# Fitting a nanobody to a nucleoid-associated protein

The surface our nanobody covers has three parts: an N-terminal helix that mixes leucines and alanines with basic residues, a short polar loop, and a methionine-rich C-terminal helix with its tail. It belongs to a nucleoid-associated protein from Candidatus Saccharibacteria bacterium.

Target: MSMMDKARLAQKALKLQKELKRMQIEAEAGDGDVVVTAGLVISQTSMNVEIKKIDIKPEAAEDLDRLSDLISAAVNQANKELMTEATSKMQEIAGSMNLPGM

Starting nanobody: EVQLVESGGGQVETGGSLRLSCQASGSSFILFVMAWFRQRPGKEREFVATIGMFGSPITYGSSVKGRFTISRDNAKSTVYLQMNSLKPEDTAVYYCYAKVERAESWGQGTQVTVSS

Computed backbone of the complex, before any changes:
């Protein structure tokens, strides 16, 4: 097994990791009163959602119970959309297997 | 640089079981498609099983389906091959394999010997 193959695999994994780290999803609640931006944090062993930003219109802060619900909804929606898109991207890669002797 | 190290090989009687492990190091394991291949005496290397990044899809070679189970533990950067109901024709060097797109790497292999 050549050292070049191991280096190429590492380079491709790094490139894919960078592509996934660039993924962002915006989700909103309350007709834009709350907008949540989410992205990915990727390590060797895990992939997790990171909330990058929460934008809140000043008017939405006047009813804190409503605001709390909107933040929760927007965060949950962002997590769902981001994980769906990331899973789809990774399944594209897995579905294109060219294995030796298959 | 990605390194793949197999373990768990050895000698076992017909009907027995073995569990192979392959630990990956160096790069982001969660992004790899992992597989097992084997080379039986006097034959070409052949496909045994594969498992995708999140534990699916899983595919088996026809000669091992129903007897072998591939799995992965992303937290430990490890892929496993549980081999049950072993037969003498399963005697081979078993190789771990990792892939991202067209880039691939192989382990050095572990010997499995199934005696009558």
């Amino acid at each position: 097994m050549s050292m070049m193959d191991k280096a190429r695999l590492a380079q491709k994994a790094l490139k894919l990791q960078k592509e996934l780290k660039r993924m962002q999803i915006e989700a909103e609640a309350g007709d834009g009163d709350v907008v949540v931006t989410a992205g990915l944090v990727i390590s060797q062993t895990s992939m997790n959602v990171e909330i990058k930003k929460i934008d809140i219109k000043p008017e939405a802060a006047e009813d804190l119970d409503r605001l709390s619900d909107l933040i929760s909804a927007a965060v949950n929606q962002a997590n769902k959309e981001l994980m769906t898109e990331a899973t789809s991207k990774m399944q594209e890669i897995a579905g294109s297997m060219n294995l030796p002797g298959m | 640089e990605v390194q793949l190290v197999e373990s768990g090989g050895g000698q076992v009687e017909t009907g027995g079981s073995l569990r192979l492990s392959c630990q990956a190091s160096g790069s982001s394991f969660i992004l790899f498609v992992m597989a097992w291949f084997r080379q039986r005496p006097g034959k070409e290397r052949e496909f045994v099983a594969t498992i995708g990044m999140f534990g699916s899809p899983i595919t088996y070679g026809s000669s091992v389906k129903g007897r072998f189970t591939i799995s992965r533990d992303n937290a430990k950067s490890t892929v496993y091959l549980q081999m049950n109901s072993l037969k003498p024709e399963d005697t081979a060097v078993y190789y771990c394999y990792a892939k991202v797109e067209r880039a691939e790497s192989w382990g050095q292999g572990t010997q499995v010997t199934v005696s009558s």

Every structure and every effect on binding here comes from a computational prediction rather than a measurement. Numbering is sequential along each chain and follows no antibody scheme. Target residues are marked as such, and all others are the binder's. Each variant is made from, and compared with, the best design so far, our working design.

## The target's N-terminal helix

Problem: Is the E101D, E104S variant a stronger or weaker predicted binder than the start?

Solution: Stronger. In CDR3, the shorter D101 keeps the salt bridge to target K12 and the packing against target I93, and adds a backbone hydrogen bond to the latter. Position 104 stays peripheral, while Q3 gains a hydrogen bond to target K6 and I30 loses one to target Q44. We cannot separate the two mutations, and both enter the working design.

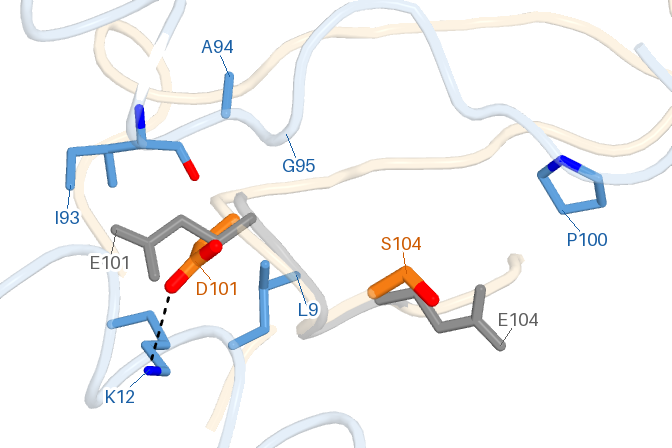
E101D and E104S near target L9, K12 and I93, with old side chains gray, new ones orange and target residues blue. Throughout, dashed lines are the polar contacts of just the one model drawn; the text goes by what most predictions agree on, which may be fewer bonds.

Problem: Which way does predicted affinity move with S28H, A98V and V100I?

Solution: Sharply downward. S28 in CDR1 had hydrogen-bonded to target Q17; in CDR3, A98 had grazed target L9, and V100 had rested on target L9, K12 and A13. All three replacements are larger, so crowding is plausible, but the variant cannot be placed reliably.

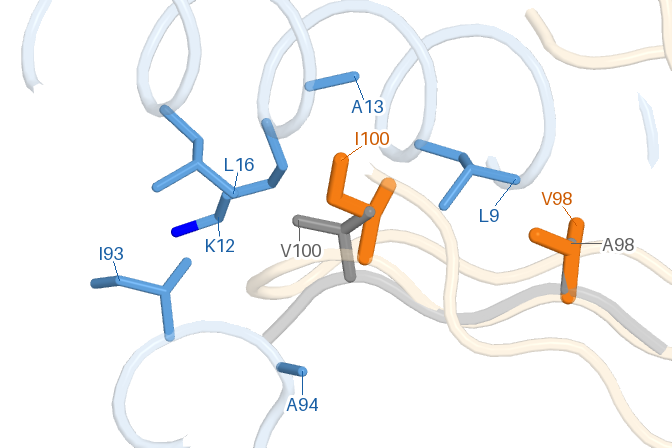
V100I and A98V laid onto the working design's pose, beside target L9, K12 and A13.

Problem: Do L31F, T50M and V100D cost us any predicted binding?

Solution: Yes, a great deal. They replace nonpolar contacts: L31 with target L16 and Q17, T50 with target L99, and V100 with the helix. No dependable pose emerges. Burying an aspartate beside target L9 could be expensive, though either other mutation may contribute.

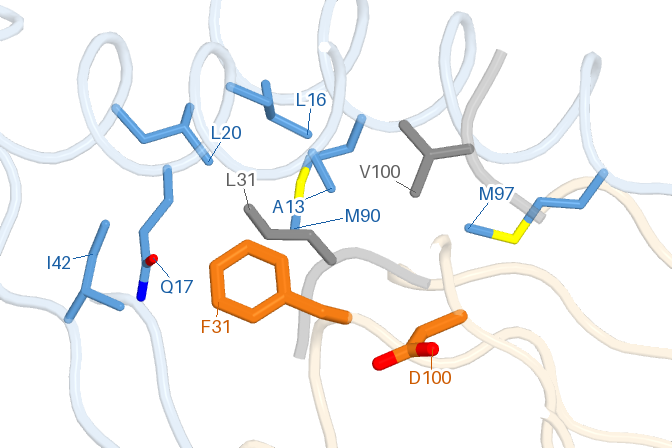
L31F and V100D with target A13, L16, Q17 and L20.

## CDR1 and the target's polar loop

Problem: Is predicted binding gained or reduced with I30S and Y97H?

Solution: Reduced. I30 had covered target T45, S46 and M47, whereas serine only brushes target A13. Y97 had leaned on target L99 and P100, whereas histidine finds no lasting partner. The binder sits differently, perhaps because it loses packing in two places at once.

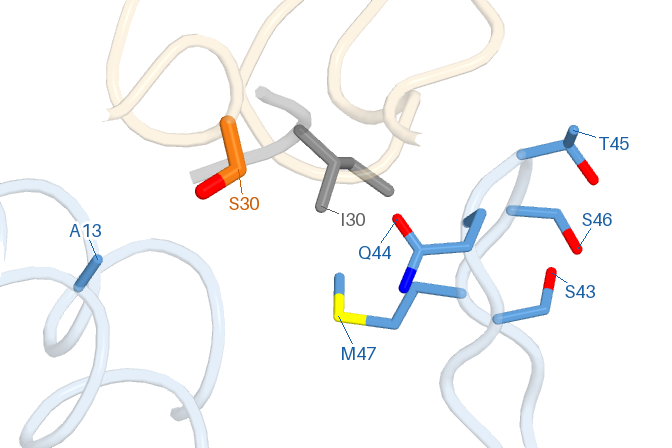
I30S with target A13, T45, S46 and M47.

Problem: Should we expect a stronger or weaker binder from F29N with T59N?

Solution: Weaker. F29 had only skimmed target Q44, as T59 in CDR2 had skimmed target M102. The new pose is uncertain, and such faint contacts do not explain the loss.

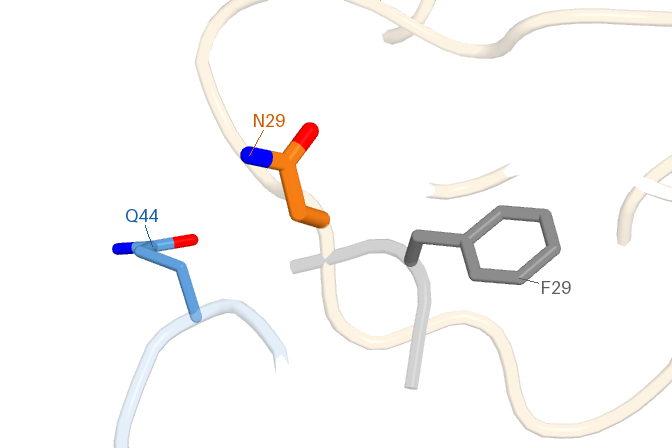
F29N overlaid on the working design's pose, near target Q44.

Problem: Where does modelled affinity go with F29W?

Solution: Downward. Tryptophan keeps an aromatic ring, yet yields no trustworthy pose. Since phenylalanine hardly meets target Q44, we might infer that its particular shape supports CDR1 itself.

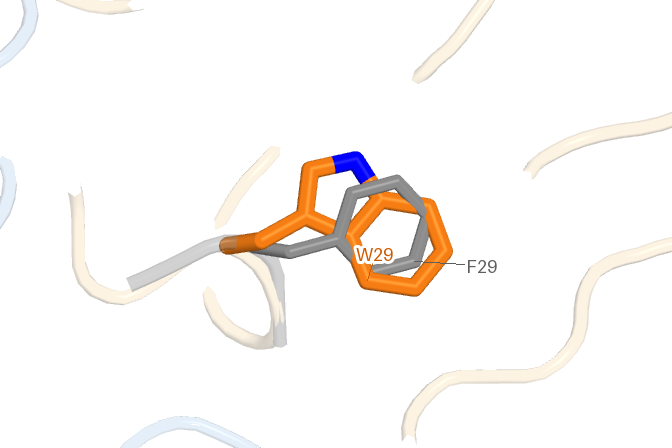
F29W laid onto the working design's pose, with no target residue close enough to draw.

## The loops facing the target's helices

Problem: Is there a predicted binding cost to F54L, R102A and A103F?

Solution: Yes, a large one. F54 in CDR2 had nestled among target M47, M83 and M90, R102 had grazed target I93, and A103 had fitted against target R8, L9 and K12. Without a reliable pose, lost aromatic packing and excess bulk at 103 remain only suspects.

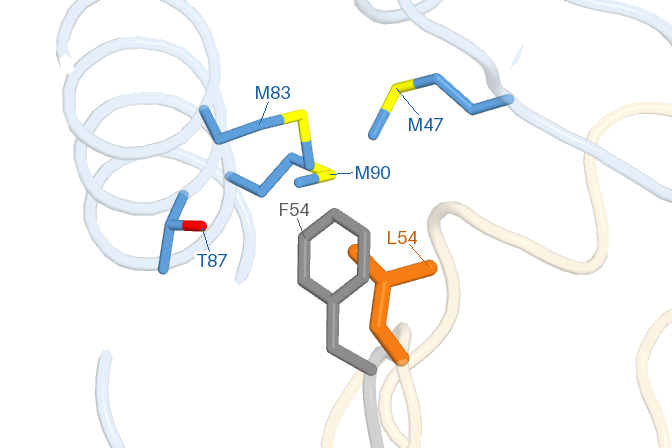
F54L overlaid on the working design's pose, among target M47, M83 and M90.

Problem: Do K99I, S104Y and S105L raise or reduce computed binding?

Solution: Neither; it is about unchanged. In CDR3, position 99 trades a hydrogen bond to the target A94 backbone for packing on target M97. Y104 stays peripheral, and L105 spreads over target M1, D5, K6 and L9. Hydrogen bonds to target K6 and Q17 disappear elsewhere, possibly cancelling the benefit. The working design stays.

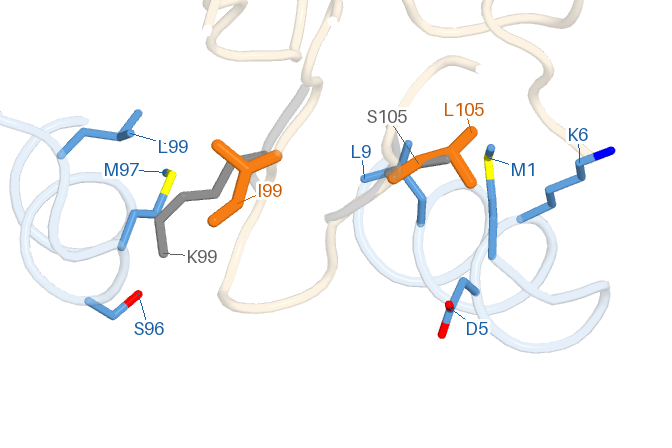
K99I and S105L with target M1, D5, K6, L9 and M97.

Problem: Is the A103E variant predicted to bind more strongly or more weakly?

Solution: Neither, about on par. Glutamate retains alanine's packing on target R8, L9 and K12 and adds a salt bridge to that arginine. Surface charge pairs often only repay the cost of shedding water, which may apply here. We keep alanine.

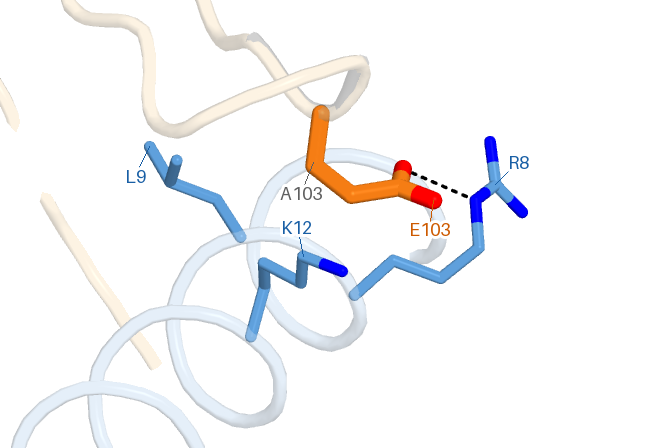
A103E beside target R8, L9 and K12.

Problem: In which direction does S27R move predicted affinity?

Solution: Far downward. The small CDR1 serine had sat against target A10, and the variant has no convincing placement. A long, positive side chain may be a poor match for close quarters on an already basic helix.

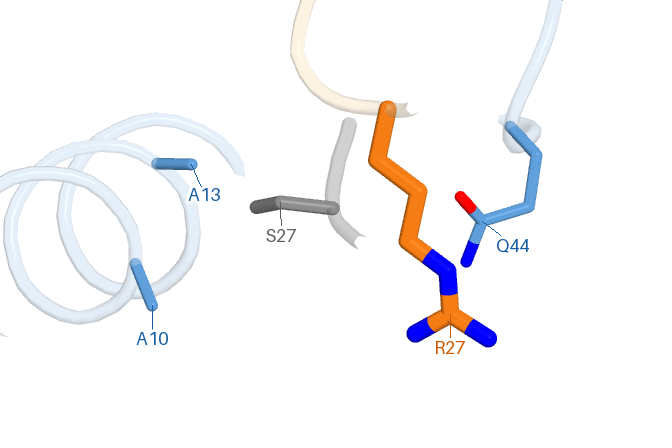
S27R with target A10, A13 and Q44.

Problem: Do F29V and S104D cost anything in modelled binding?

Solution: Yes, binding is lost. F29 had lightly touched target Q44, and S104 target D5 and L9; the new pose is unresolved. Altered CDR1 shape would fit the earlier F29 variants, but repulsion between D104 and target D5 is also possible.

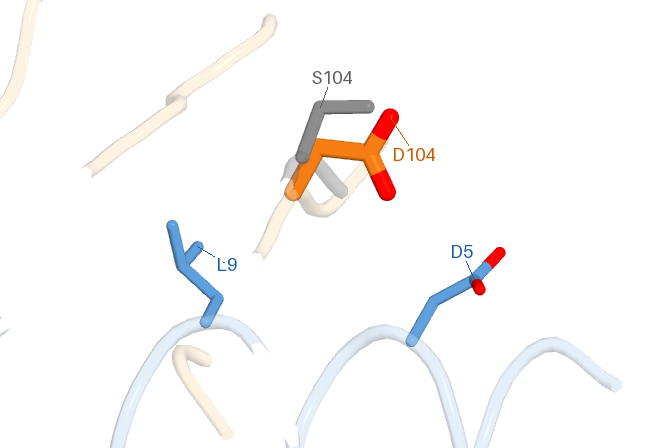
S104D laid onto the working design's pose, near target D5 and L9.

## CDR3 and its neighbouring loops

Problem: Is predicted binding gained or reduced with K99G?

Solution: Gained. Lysine's hydrogen bond to the target A94 backbone goes, and glycine scarcely reaches target L9 and M97. Around it, V33 picks up target A94, F37 shifts from target P100 to target L99, and F47 from target M102 to target P100. Removing the long side chain may let the target's tail settle better against the framework. K99G joins the working design.

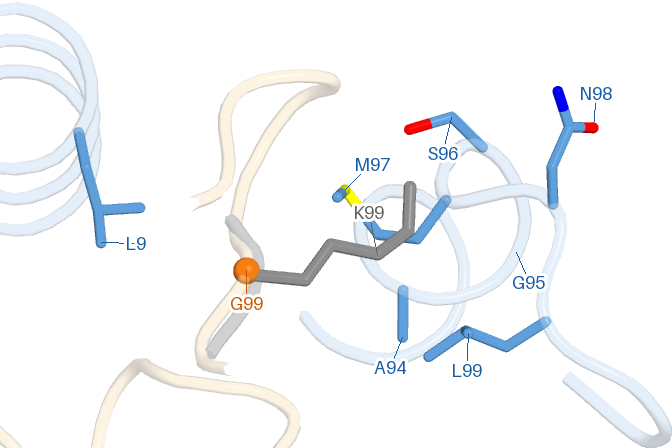
K99G with target L9, A94, M97 and L99.

Problem: Is F29N alone a stronger or weaker predicted binder than this working design?

Solution: Much weaker. F29 now makes a backbone hydrogen bond with target Q44, and the variant cannot be positioned with confidence. Asparagine has the same backbone atoms, so phenylalanine probably matters for holding the loop in shape.

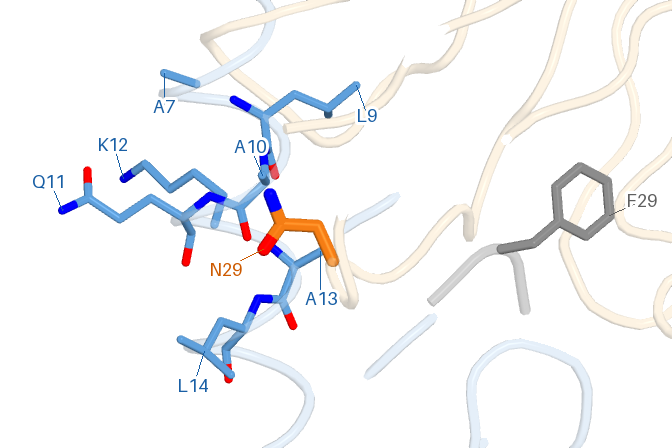
F29N overlaid on the working design's pose, with target A10, A13 and L14.

Problem: Which way do F54V, R102L and S104T move computed affinity?

Solution: Steeply downward. V54 keeps target M90 but no longer reaches target M47, L102 loosens the contact with target S96, and T104 remains marginal. P57 and T59 also release the target's tail, despite new packing elsewhere. The missing ring is a plausible cause, though it is not isolated.

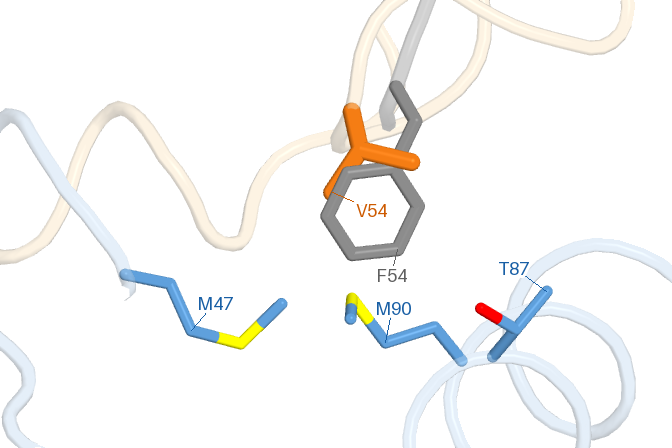
F54V with target M47, T87 and M90.

Problem: Do S28Y, Y97Q and V100A cost us predicted binding?

Solution: Yes, heavily. S28 had hydrogen-bonded to target Q17, Y97 had covered target L99, and V100 had met target L9, K12 and A13. Added bulk at the first site or reduced packing at the others could be responsible, but no firm pose tells us which.

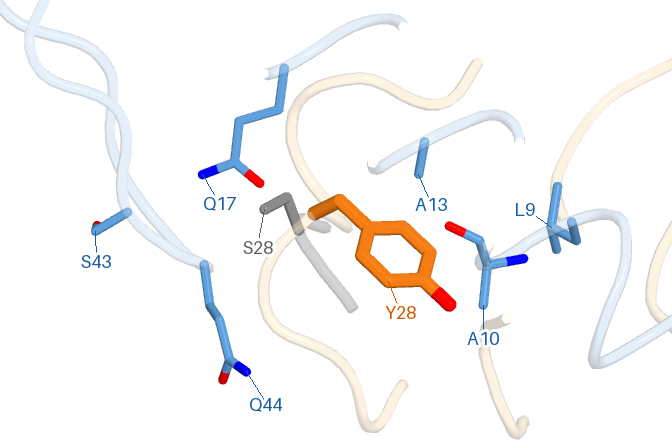
S28Y laid onto the working design's pose, near target A13, Q17 and Q44.

Problem: Is modelled binding gained or reduced with F29S, G52S and D101Y?

Solution: Greatly reduced. G52 in CDR2 had merely brushed target M102, but the other mutations remove the phenylalanine beside target Q44 and the charge paired with target K12. Either loss could matter, and the resulting pose is uncertain.

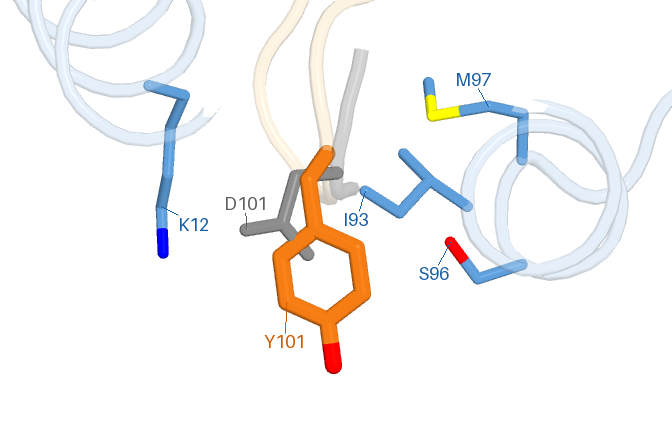
D101Y overlaid on the working design's pose, beside target K12, I93 and S96.

## CDR2 and the target's C-terminal stretch

Problem: Does M53F make a stronger or weaker predicted binder?

Solution: Neither, roughly level. Phenylalanine preserves methionine's contact with target M90 and extends to target A94. This patch seems to accept either hydrophobic side chain, and the working design keeps methionine.

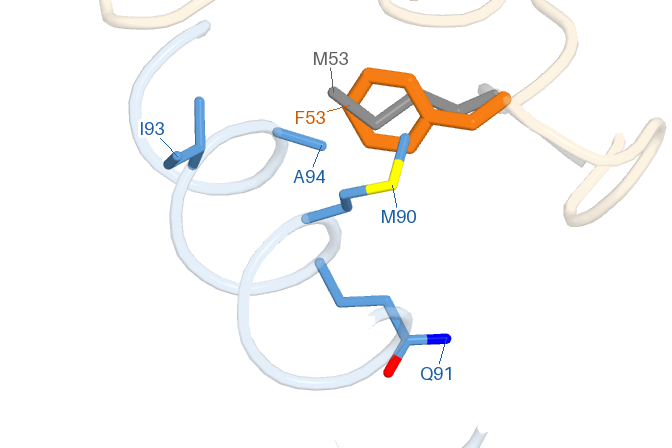
M53F against target M90 and A94.

Problem: Where does expected affinity move with P57L, D101E and A103V?

Solution: Downward. Position 57 switches from target M102 to target Q91, and T59 loses its hydrogen bond to the target P100 backbone. V103 keeps alanine's partners. E101 still pairs with target K12 but approaches target E19, so charge repulsion may add to a looser hold on the tail.

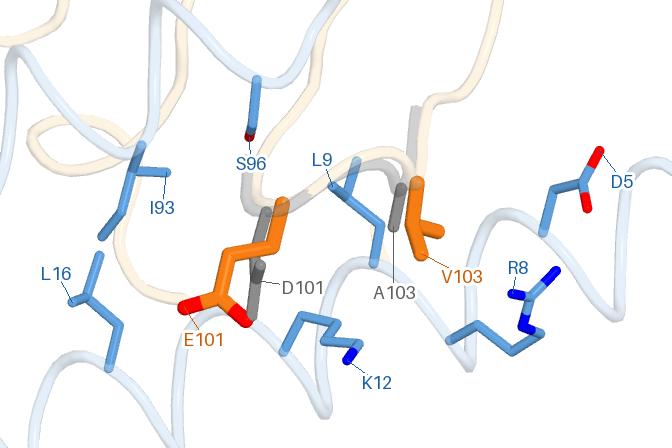
D101E and A103V with target R8, L9, K12 and I93.

Problem: Do S28V, G52D and M53F cost anything in predicted binding?

Solution: No, they gain binding. V28 packs against target Q17 in place of a hydrogen bond, while S27 gains target A10 and L31 gains target L20. D52 has no steady partner, and F53 spans target M90 and A94. V2 recovers a backbone hydrogen bond to target K6, although P57 and T59 lose tail contacts. M53F alone was neutral, suggesting that the other mutations or the combination matter. All three are kept.

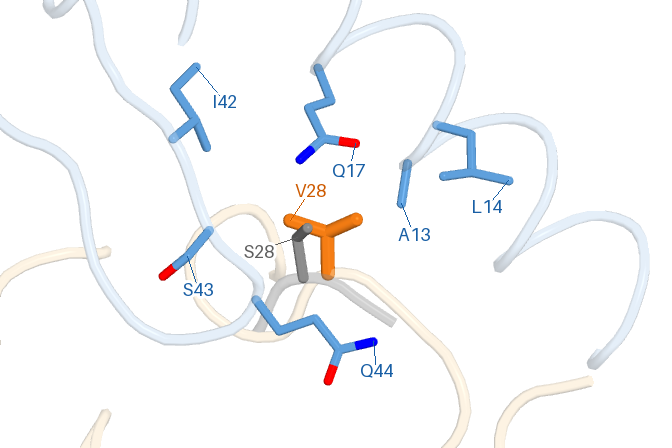
S28V with target A13, L14, Q17 and Q44.

## What this target wants

The best design carries S28V, G52D, M53F, K99G, E101D and E104S. It is predicted to bind far better than the start, with moderate confidence in the modelled interface.

Final nanobody: EVQLVESGGGQVETGGSLRLSCQASGSVFILFVMAWFRQRPGKEREFVATIDFFGSPITYGSSVKGRFTISRDNAKSTVYLQMNSLKPEDTAVYYCYAGVDRASSWGQGTQVTVSS

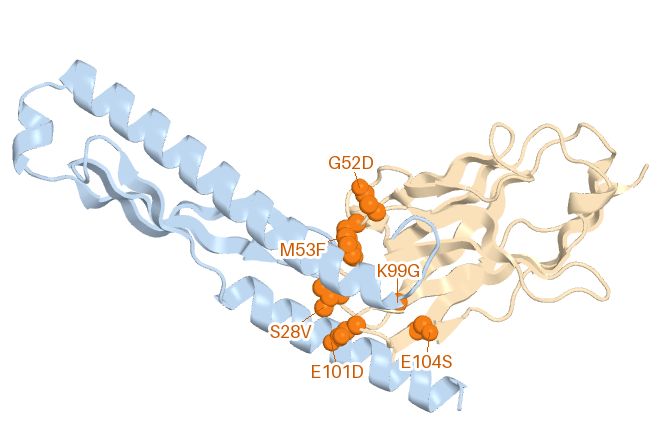
The final complex, with the target pale blue, the binder pale orange and side chains that differ from the start as orange spheres.

Along the target's N-terminal helix, the predictions favor close nonpolar packing from V28, L31, F32 and V100, a small residue at 27, and a short acidic side chain at 101 to meet target K12. Position 103 accepts alanine or glutamate.

At the target's polar loop, they favor backbone hydrogen bonds from F29 and I30 to target Q44. Every variant replacing F29 fares worse, however modest its contacts look.

Toward the target's C-terminus, they favor hydrophobic side chains at 53 and 54 against target M90, aromatic F37, F47 and Y97 against the tail, and glycine at 99.

They argue against arginine at 27 and against replacing F29. They also discourage shrinking F54 or changing Y97 or V100, though that evidence comes only from combined mutations. An extra contact does not by itself improve predicted binding, so judge each mutation by how the whole interface responds.